Interviewer: How does a binder grip a surface where small hydrophobic side chains lie among polar and acidic ones, which are costly to strip of water? That is the problem at this site on RusA, a crossover junction endodeoxyribonuclease from Hyphomicrobiales.

The target: MTDTVVIQLPVPPSANRIWRIAGTRLTKNGKRAPNVIKSPAYRAWQDEAGWLLRSQRPGRVAGAYDLTITLPKVRIDPDNAVKGASDILVKHNIIDDDKFARRITIERDDAAEAMVVTVRSAA

The starting nanobody: QVQLQESGGGLVQAGGSLRLSCAASGSSVSISVLTWYRQAPGKQREWVATMLRSIDDVYASSVEGRFTLSRDNAKNTVYLQMNSLKPEDTAVYYCNLYRKRALYWGQGTQVTVSS

The two are predicted to dock like this:
Amino acid sequence: MTDTVVIQLPVPPSANRIWRIAGTRLTKNGKRAPNVIKSPAYRAWQDEAGWLLRSQRPGRVAGAYDLTITLPKVRIDPDNAVKGASDILVKHNIIDDDKFARRITIERDDAAEAMVVTVRSAA
Amino acid sequence: QVQLQESGGGLVQAGGSLRLSCAASGSSVSISVLTWYRQAPGKQREWVATMLRSIDDVYASSVEGRFTLSRDNAKNTVYLQMNSLKPEDTAVYYCNLYRKRALYWGQGTQVTVSS
Repeated sequence: MTDTVVIQLPVPPSANRIWRIAGTRLTKNGKRAPNVIKSPAYRAWQDEAGWLLRSQRPGRVAGAYDLTITLPKVRIDPDNAVKGASDILVKHNIIDDDKFARRITIERDDAAEAMVVTVRSAA
Repeated sequence: QVQLQESGGGLVQAGGSLRLSCAASGSSVSISVLTWYRQAPGKQREWVATMLRSIDDVYASSVEGRFTLSRDNAKNTVYLQMNSLKPEDTAVYYCNLYRKRALYWGQGTQVTVSS
């Protein structure tokens, strides 16, 4: 258990590359709607980010936390950066659940190459 | 291709100071985000501090107020000024740098704080 975790990760793919349409599905109204799944690009990013995260041997933060994401100079929707970071943090047991986020801050550092993910205990 | 070299470690009395350096070399490398870790004997490597270029640096609570990051862009070097050193600061200190989707680590420099 630690009070702060800092992780350097690659920037996740842009919004138009997180999801793709994979055919259609029936809705409960009997109509057909697009079947939306995570794209191969997003899955590949998750695998790469997972390897980099494990190599950094971050601790974990239990309970409520404050999340800061420092983004490099890239075109990415901040909401997608939050989703990518939170997914990875949960998947690798760095946080208990993303519902425990007390505060989320997005910052930009145009000299950076990594997305820097900072998790501080708020418990 | 990217190489990091830490220096400035040594033996110091409790309450003393040391300044560590992390120098980056290799073609077309410049430091933007640099992180210090430390590892004491028999313990896991722990995060110490991260230098960010355009926003405030981040420090572990155990070192905040005692350790300060700074940089010299001309020398492609980041410094960790360590003041009010305690025996529990004894460790090998490593820096790392993210570049082209990979992490690069230095070999480490030993800091020993005697009581």

Designer: Every structure and binding outcome here is computed, not measured. Each trial is compared with the working design, the best so far.

Interviewer: Is V58I expected to keep, gain or lose binding?

Designer: It is predicted to gain. In CDR2, V58 only grazes the target's V6, T118 and R120, whereas isoleucine settles against V6. Its extra carbon probably closes a small hydrophobic gap. V58I joins the working design.

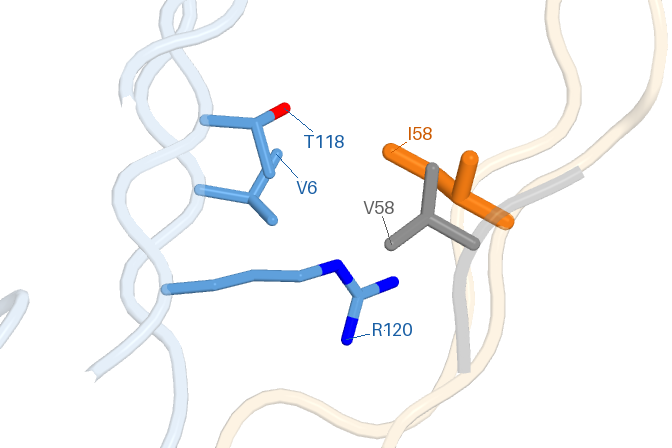
V58I beside target V6, T118 and R120, with the old side chain gray, the new one orange and target residues blue. The close-ups each come from a single predicted structure, whose polar contacts are dashed; the text counts only contacts that most of the models share.

Interviewer: Any binding benefit from V33G/I58N/Y98K?

Designer: None, it's a large predicted liability. V33 in CDR1 normally meets target Q8 and V116, I58 meets target V6, and Y98 in CDR3 lies across target Q8, L9, E113 and A114. Losing so much nonpolar surface may be the cause, but the variant has no reliable pose to inspect.

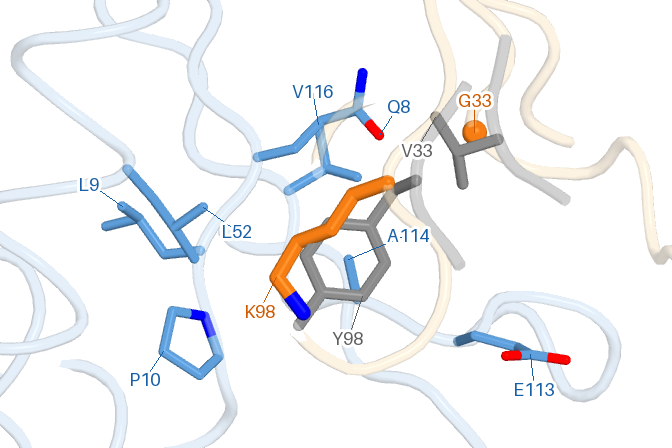
Y98K and V33G near target Q8, L9, E113 and V116.

Interviewer: Would I regret ordering T35Y/S54P/Y98R?

Designer: Probably, as predicted binding gets far worse. The changes remove the Y98 ring, the CDR1 threonine that hydrogen-bonds to target Q8, and the CDR2 serine that bonds to target D109 and D110. No convincing complex emerges, and I can't apportion blame.

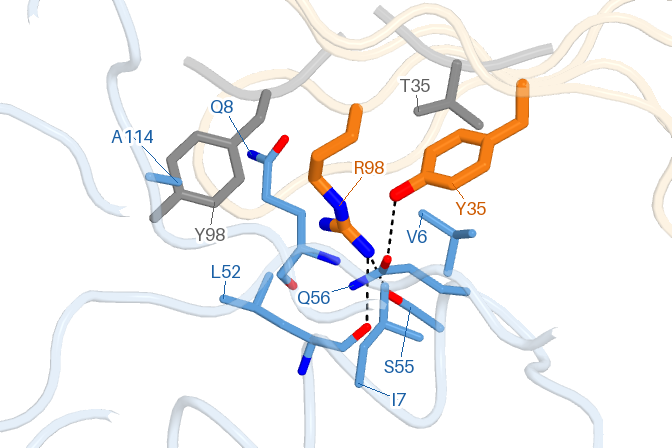
Y98R and T35Y near target V6, Q8 and L52.

Interviewer: In short, what is the expected effect of I55P?

Designer: Essentially none. In CDR2, I55 rests on target E107 and D109. Proline keeps the E107 contact, and neighboring S54 loses some hydrogen bonding, apparently at little net cost. The working design stays as it is.

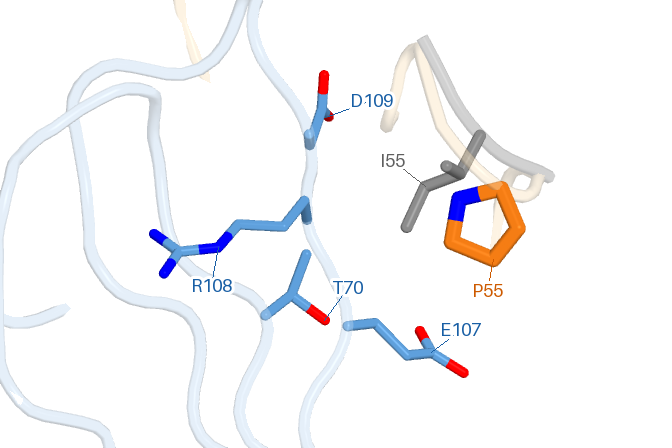
I55P near target E107 and D109.

Interviewer: Is R99H tolerated without loss of affinity?

Designer: Yes, with predicted affinity about unchanged. This CDR3 position trades a salt bridge with target E113 for a hydrogen bond, so a polar partner may suffice. R99 stays.

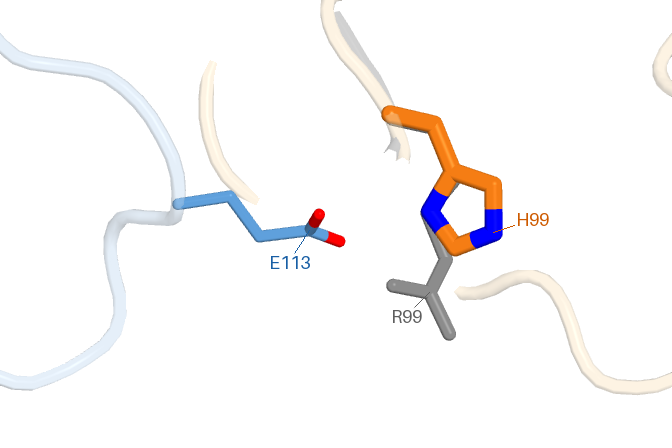
R99H beside target E113.

Interviewer: What would you expect from R53M/I55Y/L103S?

Designer: Expect much weaker binding. In CDR2, M53 loses arginine's contacts with target D109, although Y55 adds a hydrogen bond to the target's R108 backbone. In CDR3, L103 fits against target Q8, L52 and Q56, while serine hardly reaches the surface. Binder T35 and N96 also lose their bonds to Q8. The tyrosine's new contacts evidently don't compensate.

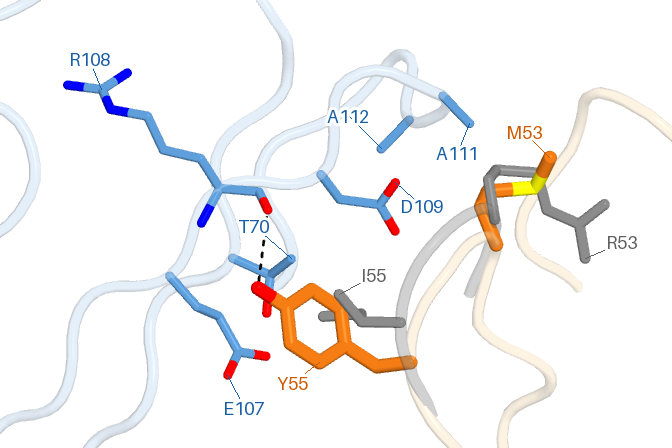
I55Y and R53M near target R108, D109 and A111.

Interviewer: Does V33A/T50A/R53S keep, gain or lose binding?

Designer: It is predicted to lose. A33 withdraws from target V116, A50 in CDR2 loses a faint touch on target V6, and S53 keeps only its backbone bond to target D109. All three side chains shrink, which probably loosens the fit.

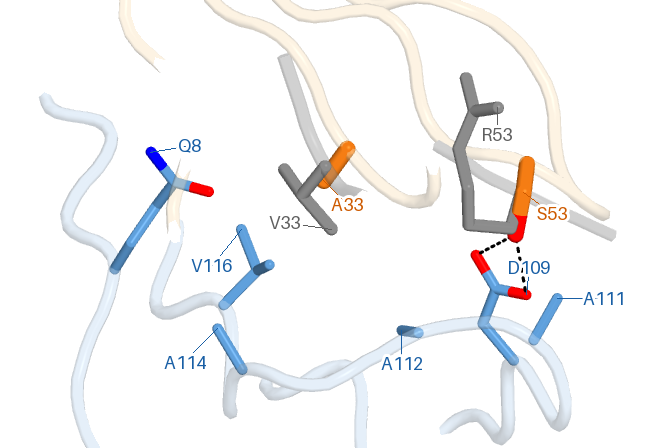
R53S and V33A near target Q8, D109 and V116.

Interviewer: Any benefit from R53I/I55M/Y98V?

Designer: None, predicted binding falls sharply. I53 retains arginine's contacts and M55 still meets target E107. V98 touches target Q8 and L52 but gives up L9, E113 and A114, and binder T35 loses its bond to Q8. I suspect the missing ring, though this trial doesn't isolate it.

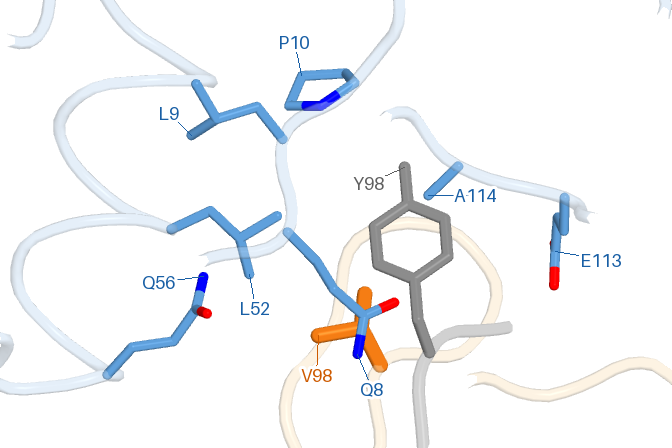
Y98V near target Q8, L9, L52 and E113.

Interviewer: Is V33P an order I'd regret?

Designer: Not really, predicted binding is about the same. Proline keeps valine's contacts with target Q8 and V116 and adds A114, while binder L103 slips off Q8. Another compact nonpolar residue seems to serve, but V33 remains.

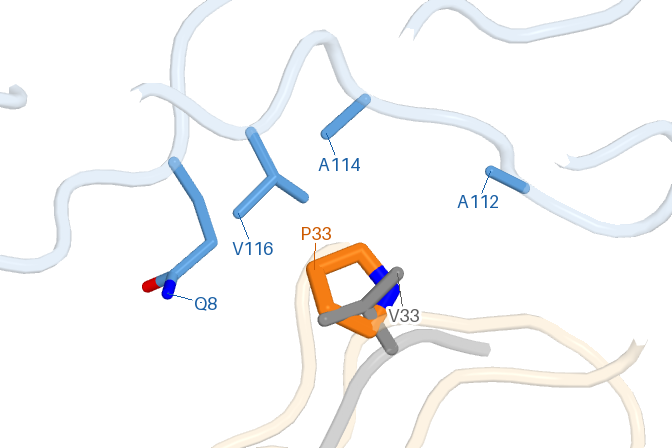
V33P near target Q8, A114 and V116.

Interviewer: What is the expected effect of T50W/N96D/Y98M?

Designer: It is expected to diminish binding greatly. Tryptophan adds bulk near target V6, aspartate puts a charge where N96 in CDR3 bonds to target Q8, and methionine replaces the Y98 ring. Any of these could hurt, and there is no dependable pose to tell them apart.

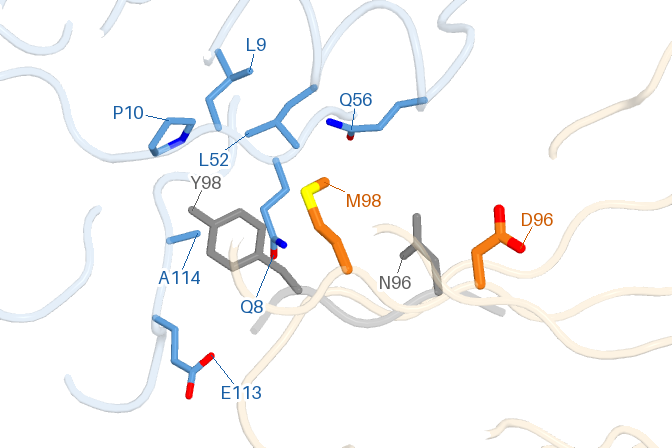
Y98M and N96D near target Q8, L9 and E113.

Interviewer: Is S54A/Y59T/R99K tolerated?

Designer: No, predicted affinity drops. A54 keeps its backbone bond to target D109 but loses serine's other bonds to D109 and D110. T59 in CDR2 loses a glancing contact with target R120, and K99 scarcely reaches target E113. Keeping the positive charge doesn't preserve that salt bridge, and the polar losses may add up.

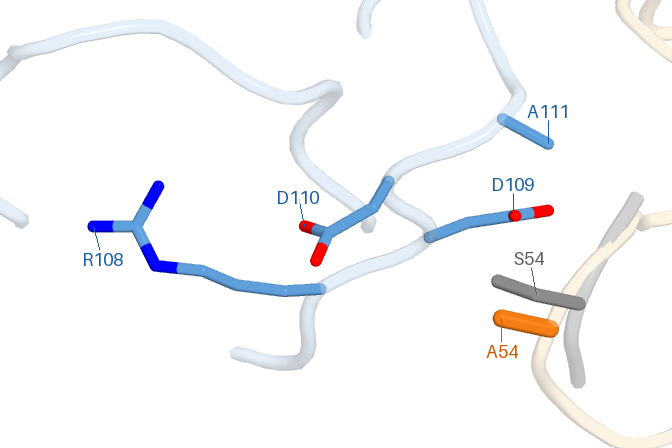
S54A near target D109 and D110.

Interviewer: What would you expect with D56E?

Designer: Expect roughly unchanged binding. Neither acid makes lasting contact with the target from this CDR2 position, so extra length seems to offer nothing. D56 stays.

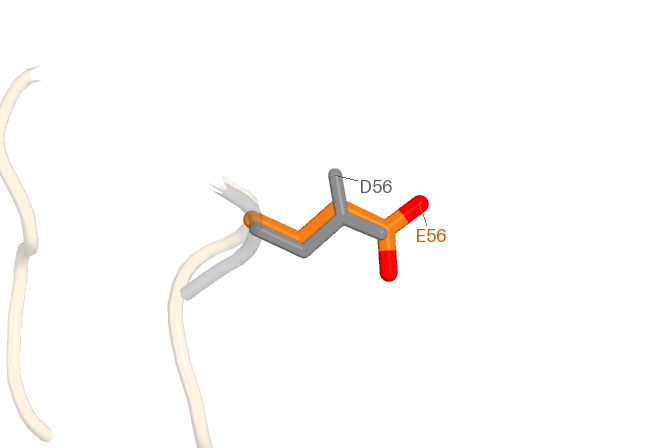
D56E, with no target residue close enough to draw.

Interviewer: Should V33I keep, gain or lose binding?

Designer: It is predicted to keep it. Isoleucine meets target A112 instead of Q8 and V116, and binder N96 and L103 lose their Q8 contacts. The contacts don't explain why this costs so little. The working design still carries only V58I.

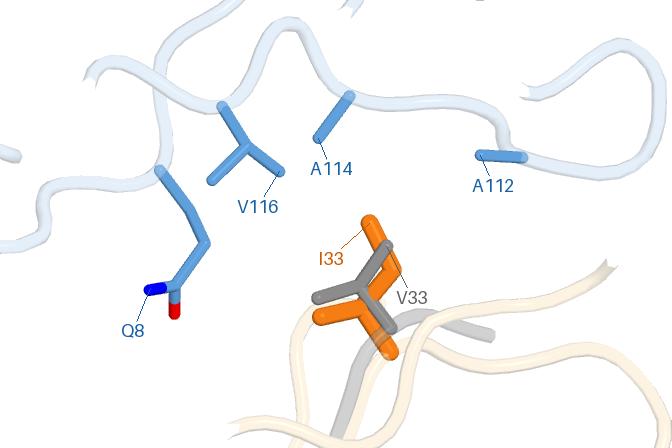
V33I near target Q8, A112 and V116.

Interviewer: Any binding benefit from S32T/S54R/I55P?

Designer: Yes, a predicted benefit. R54 gives up serine's hydrogen bonds, lies along target R108 and D109, and bonds through its backbone to target T70. Binder R53 swaps its backbone bond to D109 for a salt bridge, which suits this acidic stretch, and binder T50 and L52 gain contact with target V6 and T70, respectively.

Position 32 in CDR1 makes no lasting contact before or after, and P55, resting on target E107, is neutral alone. A reseated CDR2 is my inference, but no single change can take the credit. All three join the working design.

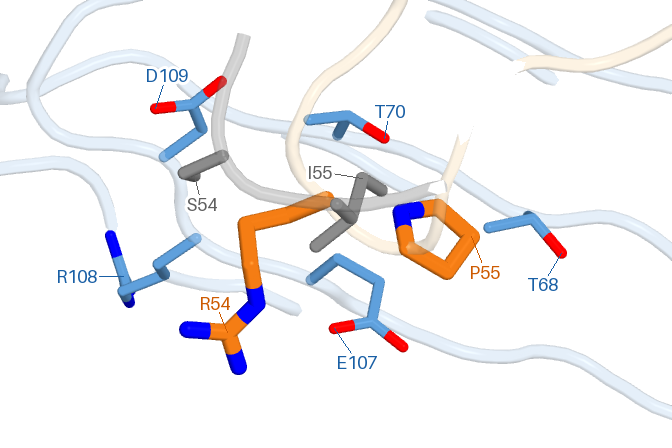
S54R and I55P near target T70, E107, R108 and D109, with the old binder laid onto the new pose.

Interviewer: Would I regret ordering A102R?

Designer: Not really, predicted binding holds steady. This CDR3 alanine only brushes target L52, and arginine finds no stable partner. A102 stays.

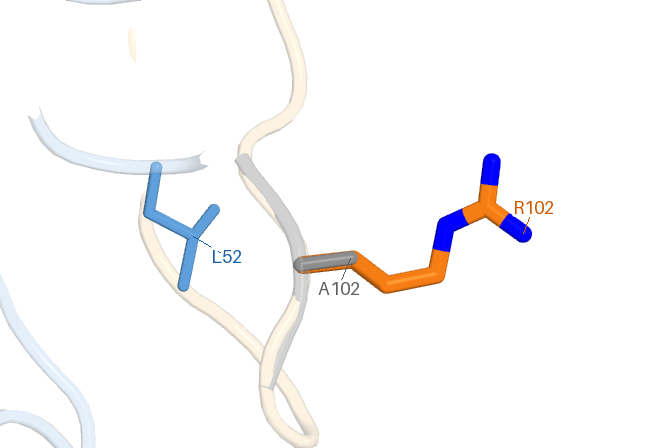
A102R near target L52.

Interviewer: Briefly, what should L103S do on its own?

Designer: It is expected to diminish binding severely. Leucine's fit against target Q8, L52 and Q56 gives way to a complex too uncertain to interpret. Serine is probably too small and polar to fill that space, which may also contribute to the R53M/I55Y/L103S result.

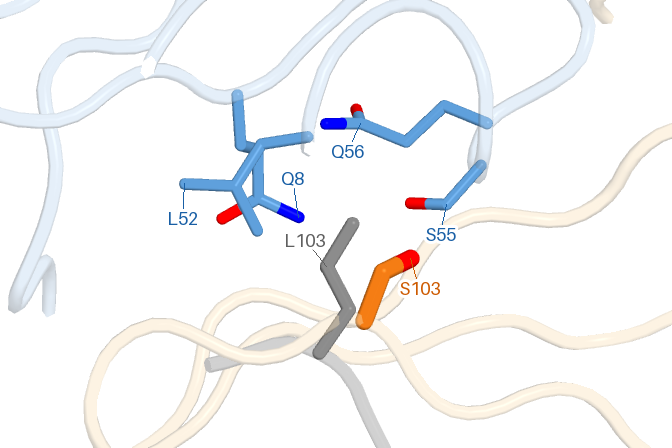
L103S near target Q8, L52 and Q56.

Interviewer: Is L103N tolerated?

Designer: No, predicted affinity falls steeply. Asparagine touches target Q56 and hydrogen-bonds to S55, but loses leucine's hold on target Q8 and L52. Binder T35 and framework R45 also lose their bonds to Q8 and S55, respectively. Since asparagine is roughly leucine's shape, hydrophobic character seems to matter here.

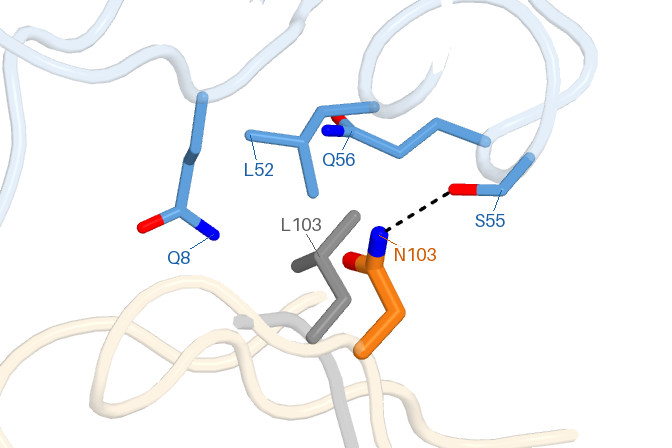
L103N near target Q8, L52, S55 and Q56.

Interviewer: What would you expect from L52W/R54Y/L103Y?

Designer: Expect far weaker binding. In the working design, binder L52 in CDR2 sits against target T70 and V116, R54 along target R108 and D109, and L103 against the target's helix. Large rings may crowd these places, but no trustworthy pose confirms that.

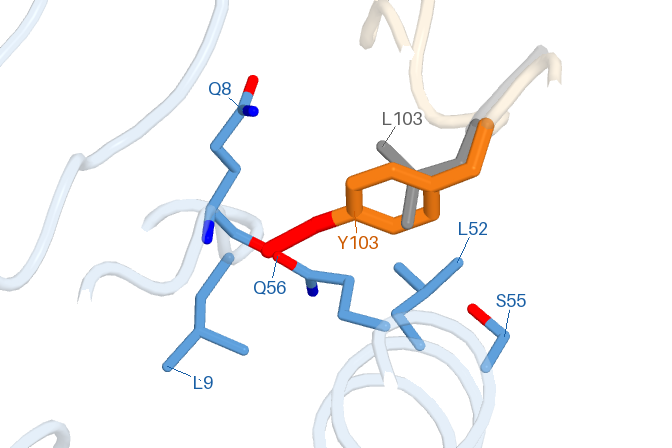
L103Y near target Q8, L52 and Q56.

Interviewer: Which design is best overall?

Designer: The one carrying S32T/S54R/I55P/V58I, which has a confidently modelled interface and is predicted to bind far better than the start.

Its sequence: QVQLQESGGGLVQAGGSLRLSCAASGSSVSITVLTWYRQAPGKQREWVATMLRRPDDIYASSVEGRFTLSRDNAKNTVYLQMNSLKPEDTAVYYCNLYRKRALYWGQGTQVTVSS

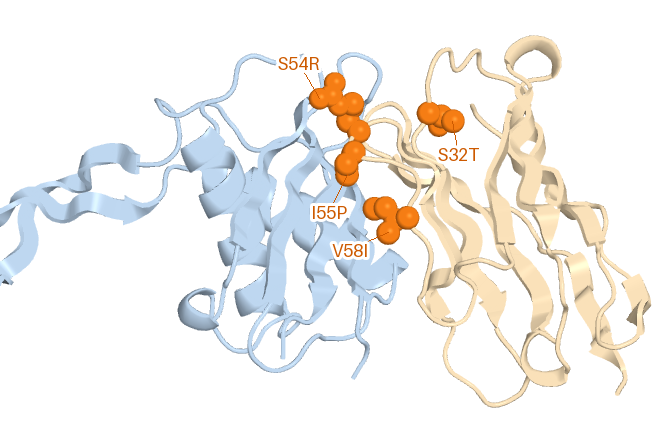
The final complex, with the target pale blue, the binder pale orange and side chains that differ from the start as orange spheres.

Interviewer: What does this target want from a binder?

Designer: The predictions favor nonpolar packing around target Q8, with binder T35 and N96 hydrogen-bonding to it. Leucine at binder position 103 has the clearest support. The Y98 ring also looks important, though it is only ever replaced alongside other changes. Position 33 accepts valine, proline or isoleucine, and 58 prefers isoleucine to valine, although its partner shifts to target T118 in the final complex.

Toward the target's acidic loop, they favor R54 and P55 in the combination that includes T32, with R53 pairing with target D109, and arginine or histidine at 99 reaching target E113. They disfavor small or polar replacements for L103, and shrinking or enlarging several interface residues at once. A new hydrogen bond is no sure substitute for lost hydrophobic packing.